# A minibinder for a Streptomyces winged helix-turn-helix transcriptional regulator

The target is a winged helix-turn-helix transcriptional regulator from Streptomyces.

Target sequence: MTPPPPRIAGADEAAGPESTPPVGCGPPAHRTPPHQGRRTATPLAARPTPVPLTADADLIAAFEVLGRKWTGIILHALATRPARYGELGTAIERISTKMLADRLRELVEAGPVTHDHPLPPGPATYTLTDDGRALLPALEQIRSWSQHRTTSSR

Starting binder sequence: SKEEYLRLLREYMRRFERYGDRGSEIYRAMRDEYEYVEAHIDDLSEEQLRRTVRFFEKAVREVEQ

Structure prediction before any mutation:
């Protein structure tokens, strides 16, 4: 069921004409390039306008979840198996207990993680949902990028 | 010597109680871990027990700062 969040970035066609293919500009260039100084009247020779930069809405939404410190690391740790709070805290040595609690609450509210309470007083565990598991290939790509940077830097 | 780990965890909980909030999610997690260790002490490895101690130590350090 779910979605690739399909933001259409691959526009179907840019055949939208910028009006200026450099098709030989105002004077038919087959004859001579004009050296007439000001090229204010040569629209066909105008340089194409650079493609506009845009910020992708789906990536913005994704990084509202992933952009907080420790979030990707927590998700990746939970890929191994469900875990109790204390197990996550020891596995991620540098996270403070307060920061871990805040991130887990945020991840449960956003959906990638669920918080299972079997029965009080049994310990709660955190588990990736299907939504959270769908992020793992992206996290693996990020891990691989980091690994190659370290190996390549000599 | 596994009983010594339980005593150490209890002592960390006592230290947390002096400076921390007993109603906090962190304290609840410490109590849950203590109860888990107590119930499974014979099945836990020494490395798992050391990990629990590290969690308690981290939590106490944060409230004593």
């Amino acid at each position: 069921m779910t979605p690739p969040p399909p933001r259409i970035a691959g526009a179907d066609e840019a055949a939208g004409p910028e009006s200026t293919p450099p098709v030989g500009c105002g004077p038919p260039a087959h004859r001579t390039p004009p050296h007439q100084g000001r090229r204010t009247a040569t629209p066909l020779a105008a340089r194409p306008t650079p493609v506009p930069l845009t910020a992708d809405a789906d990536l913005i939404a994704a990084f509202e979840v992933l952009g907080r410190k420790w979030t990707g690391i927590i998700l990746h740790a939970l890929a191994t198996r469900p875990a109790r709070y204390g197990e996550l805290g020891t596995a991620i040595e540098r996270i403070s207990t307060k920061m871990l609690a805040d991130r887990l609450r945020e991840l449960v509210e956003a959906g990638p993680v669920t918080h299972d309470h079997p029965l009080p007083p049994g310990p709660a565990t955190y588990t990736l949902t299907d939504d959270g598991r769908a992020l793992l290939p992206a996290l693996e790509q990020i891990r691989s990028w980091s690994q190659h940077r370290t190996t390549s830097s000599r | 010597s596994k009983e010594e780990y339980l005593r150490l965890l209890r002592e960390y909980m006592r230290r947390f109680e002096r400076y921390g909030d007993r109603g906090s999610e962190i304290y609840r997690a410490m109590r849950d871990e203590y109860e888990y260790v107590e119930a499974h002490i014979d099945d836990l490895s020494e490395e798992q027990l050391r990990r629990t101690v590290r969690f308690f130590e981290k939590a106490v350090r944060e409230v004593e700062q």

Every structure and every effect on binding described here is computed, not measured.

## Helix 3 and the flanking contacts

The first mutant combines Y36R and F55I, and predicted binding is far weaker than for the starting design, which remains the reference. In that design, Y36 on binder helix 2 rests against target loop residues R84 and P123, while F55 on helix 3 covers target Y85, G86 and T97. The mutant cannot be placed reliably on the target. Losing both rings and bringing a positive charge near R84 are plausible causes, but the swaps cannot be judged separately.

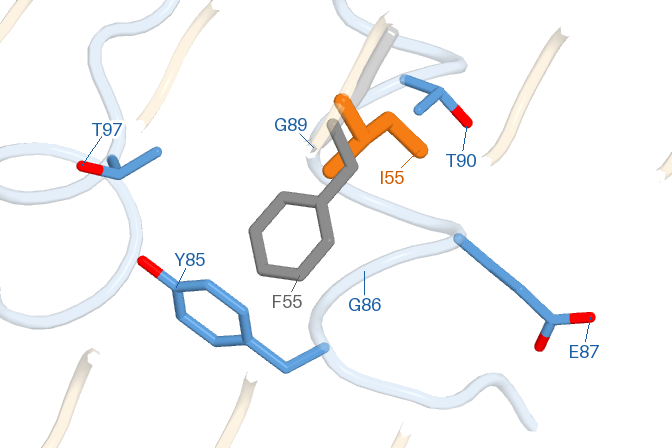
F55I, with the mutant laid onto the earlier design's pose near target Y85, G86 and T97, showing the old side chain in gray, the new one in orange and target residues in blue. Here and below, any dashes link polar atoms that lie close in one sampled model; the discussion ignores those that don't recur across predictions.

Q48E, on helix 3, ranks higher and becomes the reference. Neither glutamine nor glutamate holds a steady contact here, so the effect is presumably indirect. Elsewhere, binder M30, F55 and A59 gain packing on target Y85, G89 and T97, respectively, while E33 loses its packing on target R84 and K58 its hydrogen bond to target G89.

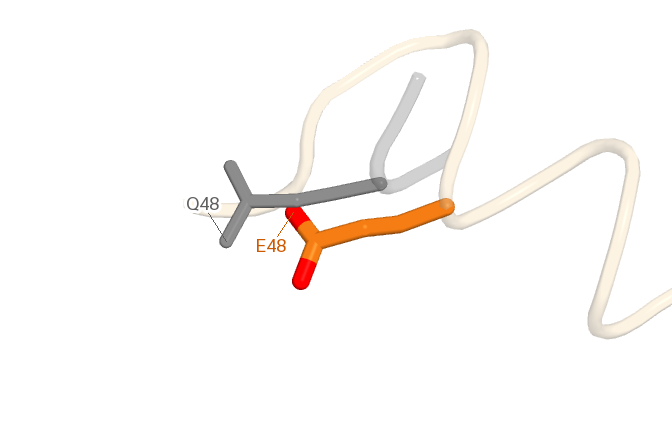
Q48E, with no target residue close enough to be drawn.

With L44F and F55L, the modelled interface improves again, and both swaps are kept. The new phenylalanine, in a binder loop, reaches target R84, which leucine did not; an aromatic face suits arginine's flat side chain. The smaller L55 gives up target Y85 and T97 but stays on G86, G89 and T90, where the glycines let a nonpolar group approach the helix closely. Binder E25 loses its salt bridge to target R105. Either swap could account for the gain.

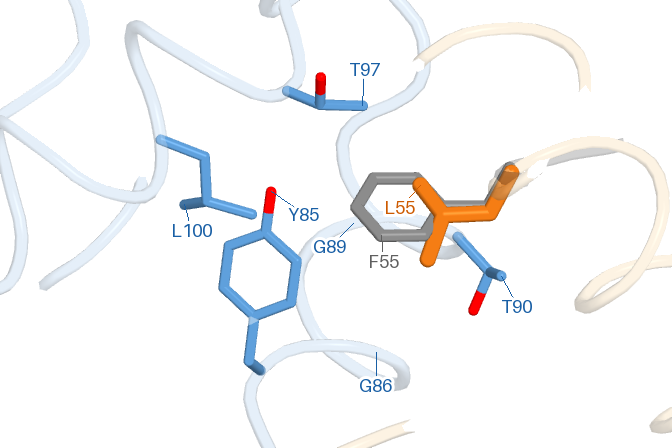
F55L beside target Y85, G86, G89, T90 and T97.

## The target surface around T97

A29V with E62P comes out behind in the prediction and is set aside. On helix 2, valine touches target Y85 just as alanine does. Near the end of helix 3, however, E62 had packed on target S96 and T97 and hydrogen-bonded to T97 and to the backbone of T97 and K98. Proline keeps none of this, making it the likelier cause.

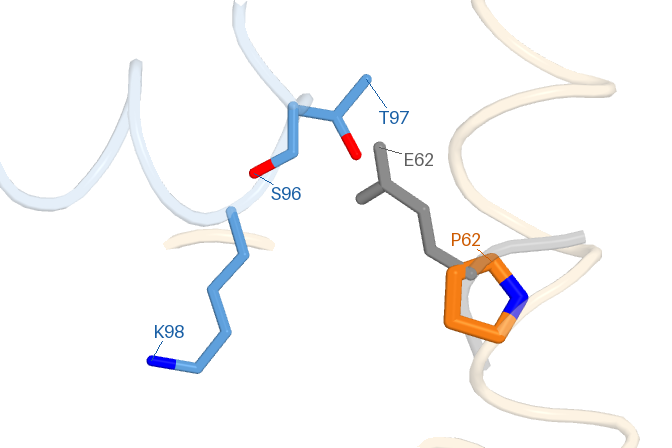
E62P beside target S96, T97 and K98.

Predicted binding is much weaker for I26Q, R51S and E62W together. Q26, on helix 2, trades packing on target A101 for a hydrogen bond to T97, and S51, on helix 3, still touches target T90. Tryptophan at 62 finds no lasting contact, which again suggests that the carboxylate matters, although other swaps accompany its loss.

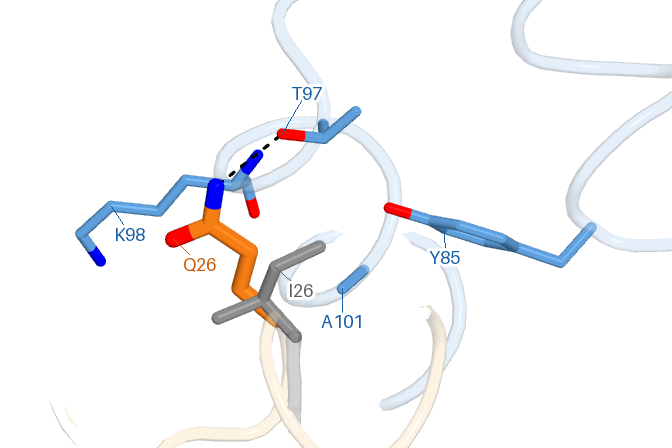
I26Q among target Y85, T97, K98 and A101.

The combination of R22P, I26H and H40N is expected to enhance affinity, and this mutant becomes the reference. Histidine keeps isoleucine's packing on target T97 and K98, loses A101, and adds hydrogen bonds to T97 and the K98 backbone. Loop position 22 has no steady contact before or after, and position 40 on helix 2 sheds only a faint touch on target P121. Binder R28 gains a hydrogen bond to target Y126, while M30 and L55 pick up T97. Histidine offers the most visible explanation, but it is not tested alone.

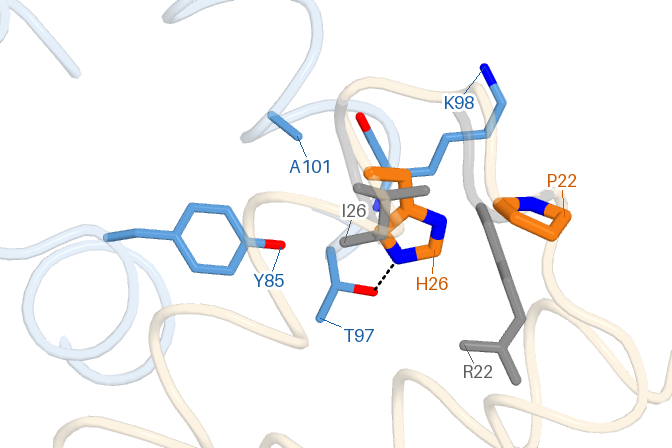
I26H and R22P, with target Y85, T97, K98 and A101.

## Helix 3 along target residues 85 to 97

K58S leaves predicted binding essentially unchanged, and the reference stands. The lysine hydrogen-bonds to the backbone of target loop residues E93 and I95 and lies against T97. Serine loses all of this, so these contacts apparently contribute little on balance, perhaps because water serves the exposed backbone equally well.

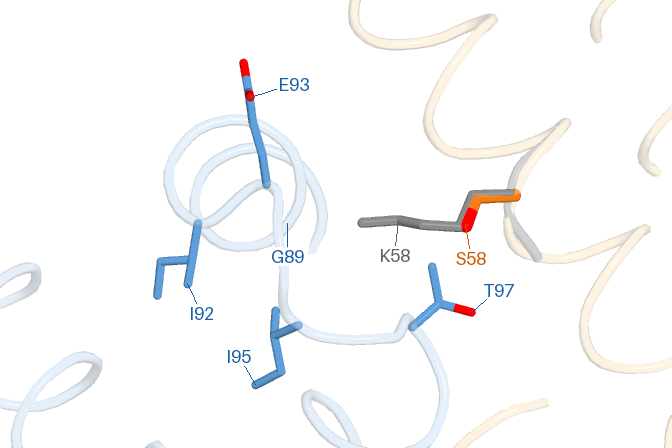
K58S near target G89, I92, E93, I95 and T97.

F44L with L55Y ranks level with the reference and is not adopted. Returning to leucine at 44 removes the contact with target R84. Tyrosine at 55 leaves target G86, keeps G89, T90 and T97, and both packs on and hydrogen-bonds to Y85. The swaps may offset each other, or each may matter little.

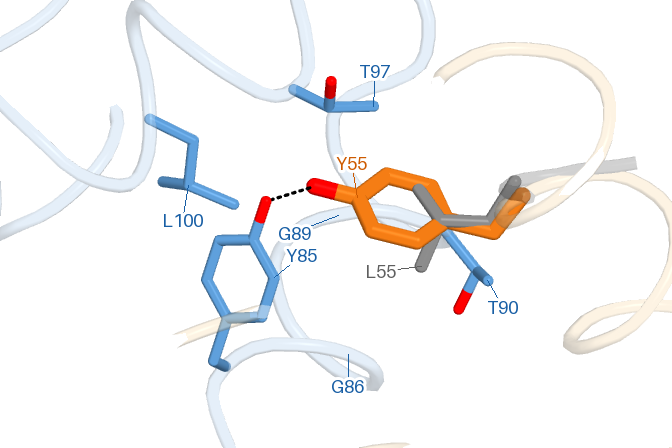
L55Y against target Y85, G86, G89, T90 and T97.

Reversing a charge with K58E also makes no appreciable difference to the prediction. Glutamate cannot donate lysine's hydrogen bonds to the target backbone and only grazes T97. Together with the serine result, this suggests that position 58 needs neither those bonds nor a positive charge.

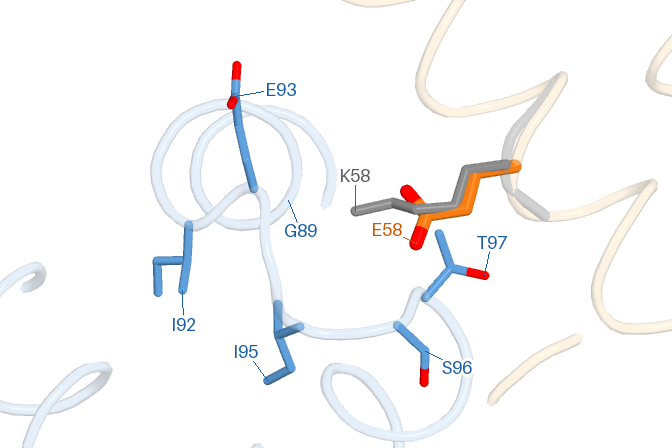
K58E beside target E93, I95, S96 and T97.

The modelled interface deteriorates sharply with Y36V, L55S and A59Y, and no dependable binding arrangement emerges. Valine removes the ring that lay on target R84 and P123, serine shrinks the nonpolar cover over G86, G89, T90 and T97, and tyrosine adds bulk where alanine met T97. Any of these could be responsible.

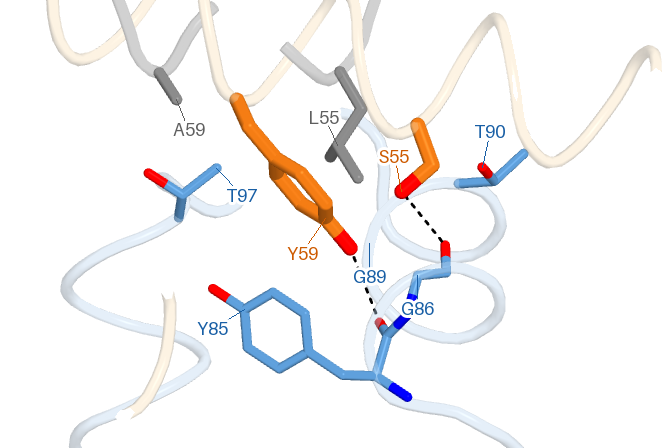
L55S and A59Y, with target Y85, G86, G89, T90 and T97.

R51L neither raises nor lowers expected affinity noticeably, so arginine stays. Leucine packs on target T90 as arginine does, implying that this contact needs no charge. The bond from binder R28 to target Y126 disappears without evident cost.

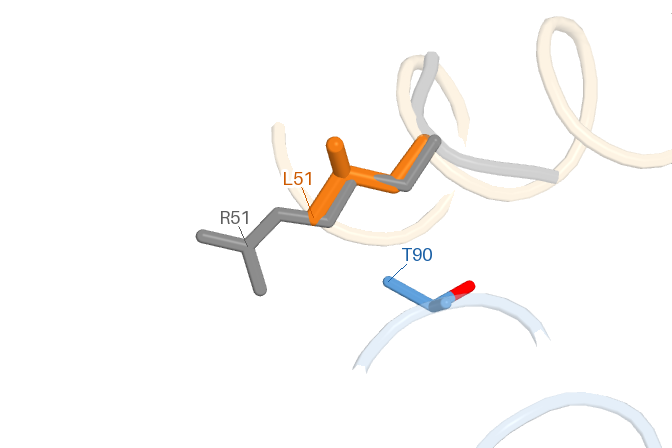
R51L next to target T90.

A59Q ranks lower than the reference. Glutamine still touches target T97, but binder K58 loses that residue, E25 loses target A101, and R28 loses Y126. A reasonable inference is that the longer side chain crowds a close approach to T97 and shifts the binder.

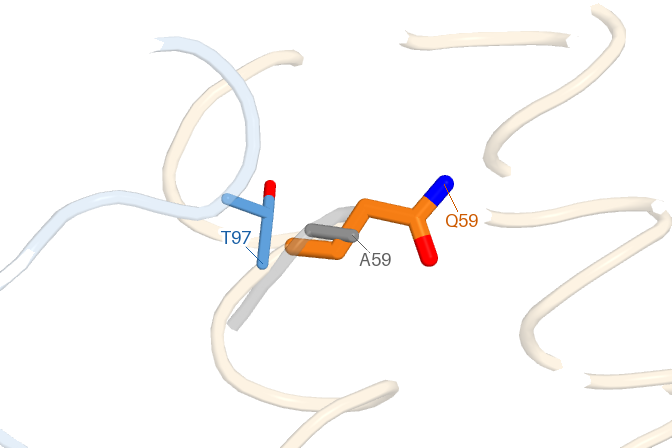
A59Q next to target T97.

## Helix 2 and its neighbours at Y85 and T97

A29S with A59G comes out about even in the prediction and is not retained. Serine preserves the packing on target Y85, glycine only brushes T97, and binder R28 again lets go of target Y126. Position 59 seems to tolerate less bulk more readily than more.

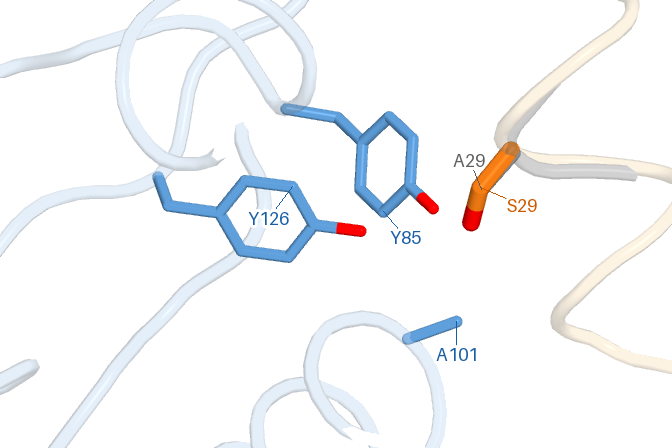
A29S among target Y85, A101 and Y126.

M30F, E33Y and K58E together are expected to reduce affinity greatly, and the complex can no longer be modelled with confidence. In the reference, M30 lies on target Y85 and T97, while E33 forms a salt bridge with R84 and both packs on G86 and hydrogen-bonds to its backbone. Because K58E alone is neutral, suspicion falls on the new rings in helix 2, which may crowd the interface and, at 33, remove a complementary charge.

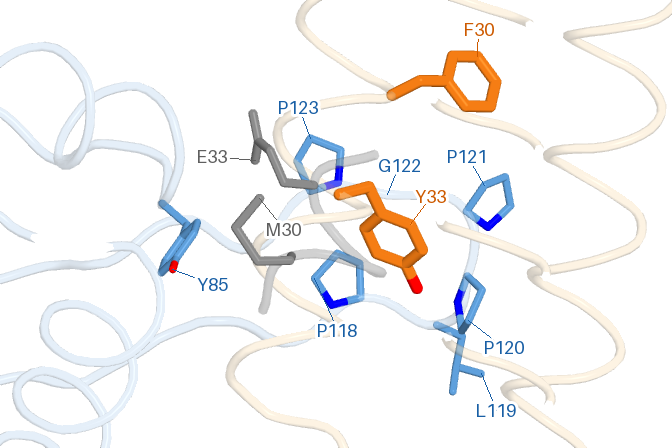
E33Y and M30F, with target Y85 and the stretch from P118 to P123.

For M30Q, predicted binding holds steady, and methionine is kept. The similarly sized glutamine loses target T97 but stays on Y85 and adds a hydrogen bond to it, while binder E33 also gains packing on Y85. A flexible polar side chain thus appears acceptable here.

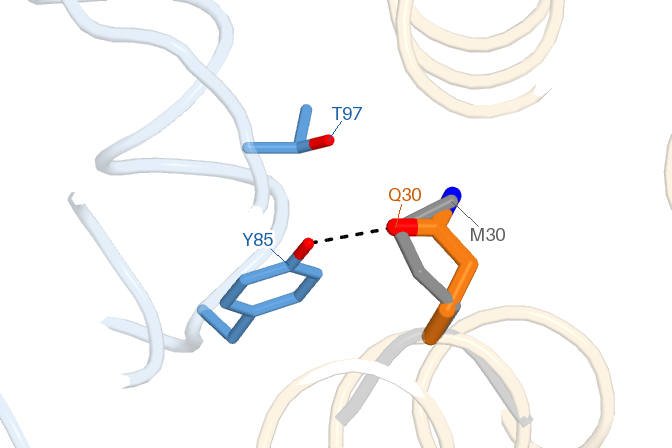
M30Q beside target Y85 and T97.

The mutant carrying H26E, L55Q and E62T ranks far lower. Glutamate at 26 reproduces histidine's contacts, but Q55 retains only target G86 and G89, and T62 has no stable partner. Binder M30 also loses target Y85 and T97, and R28 loses Y126. The contacts point toward positions 55 and 62 without distinguishing between them.

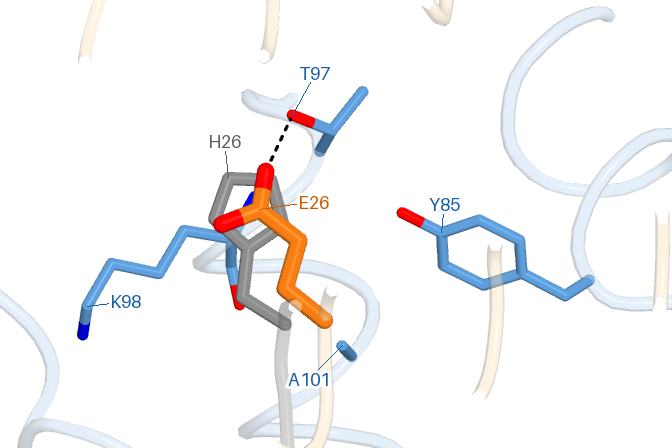
H26E among target Y85, T97, K98 and A101.

H26Q, R28S and A29V leave the design's standing about the same and are not carried forward. Q26 keeps the hydrogen bond to target T97 and the packing on K98, though not histidine's other contacts. S28 loses target Y126, and V29 stays on Y85. This tolerance of Q26 and V29 strengthens the case that losing E62 harmed the earlier mutants containing them.

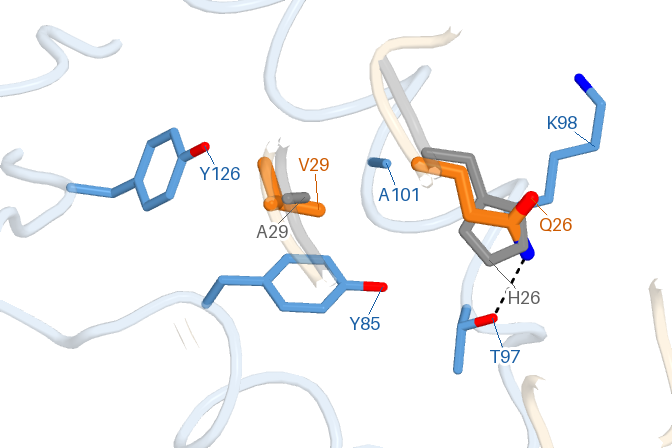
H26Q and A29V, with target Y85, T97, K98, A101 and Y126.

With F44R, R51Q and L55M, the modelled interface is neither clearly better nor worse. R44 sits close to the like charge of target R84, and Q51 maintains the contact with T90. Methionine at 55 exchanges target T90 for Y85 while still covering G86, G89 and T97, consistent with a site that accepts several sizeable, largely nonpolar side chains.

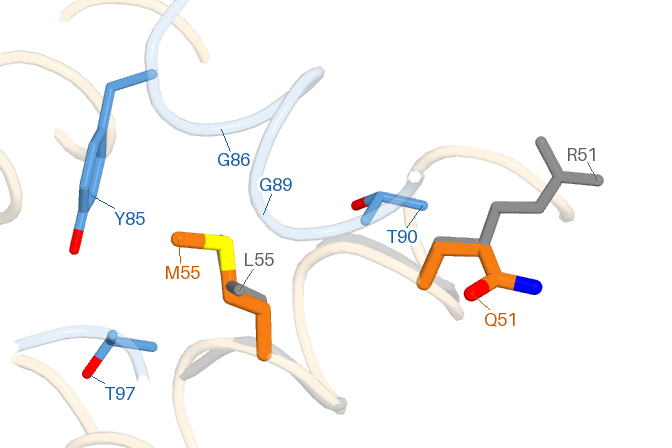
L55M and R51Q against target Y85, G86, G89, T90 and T97.

## What the predictions favor

The best design carries R22P, I26H, H40N, L44F, Q48E and F55L. It ranks far higher than the starting binder, and its interface is modelled with confidence.

Final binder sequence: SKEEYLRLLREYMRRFERYGDPGSEHYRAMRDEYEYVEANIDDFSEEELRRTVRLFEKAVREVEQ

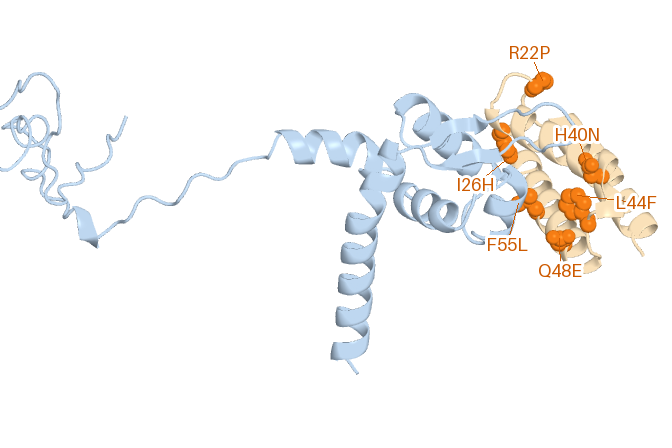
The final complex, with the target in pale blue, the binder in pale orange and the side chains that differ from the start as orange spheres.

The predictions favor a binder whose helices 2 and 3 meet the target around Y85 to T90 and around T97. Binder position 55 suits a sizeable hydrophobic side chain over target G86 and G89: leucine is retained, and tyrosine and methionine are tolerated. Position 26 suits a residue that can both pack and hydrogen-bond at target T97 and K98, such as histidine. Glutamate at 62 engages target T97 and the adjoining backbone, glutamate at 33 pairs with R84, and tyrosine at 36 covers R84 and P123. Every mutant replacing one of these three ranks lower, although always alongside other swaps.

Binder positions 28, 44, 51 and 58 appear permissive, and position 29 accepts alanine, serine or valine. Glutamate at 48 helps in the prediction without steadily touching the target. The clearest thing to avoid is a larger side chain at 59, against target T97. On less direct evidence, the predictions also disfavor serine, glutamine or isoleucine at 55, and aromatic rings introduced together at 30 and 33.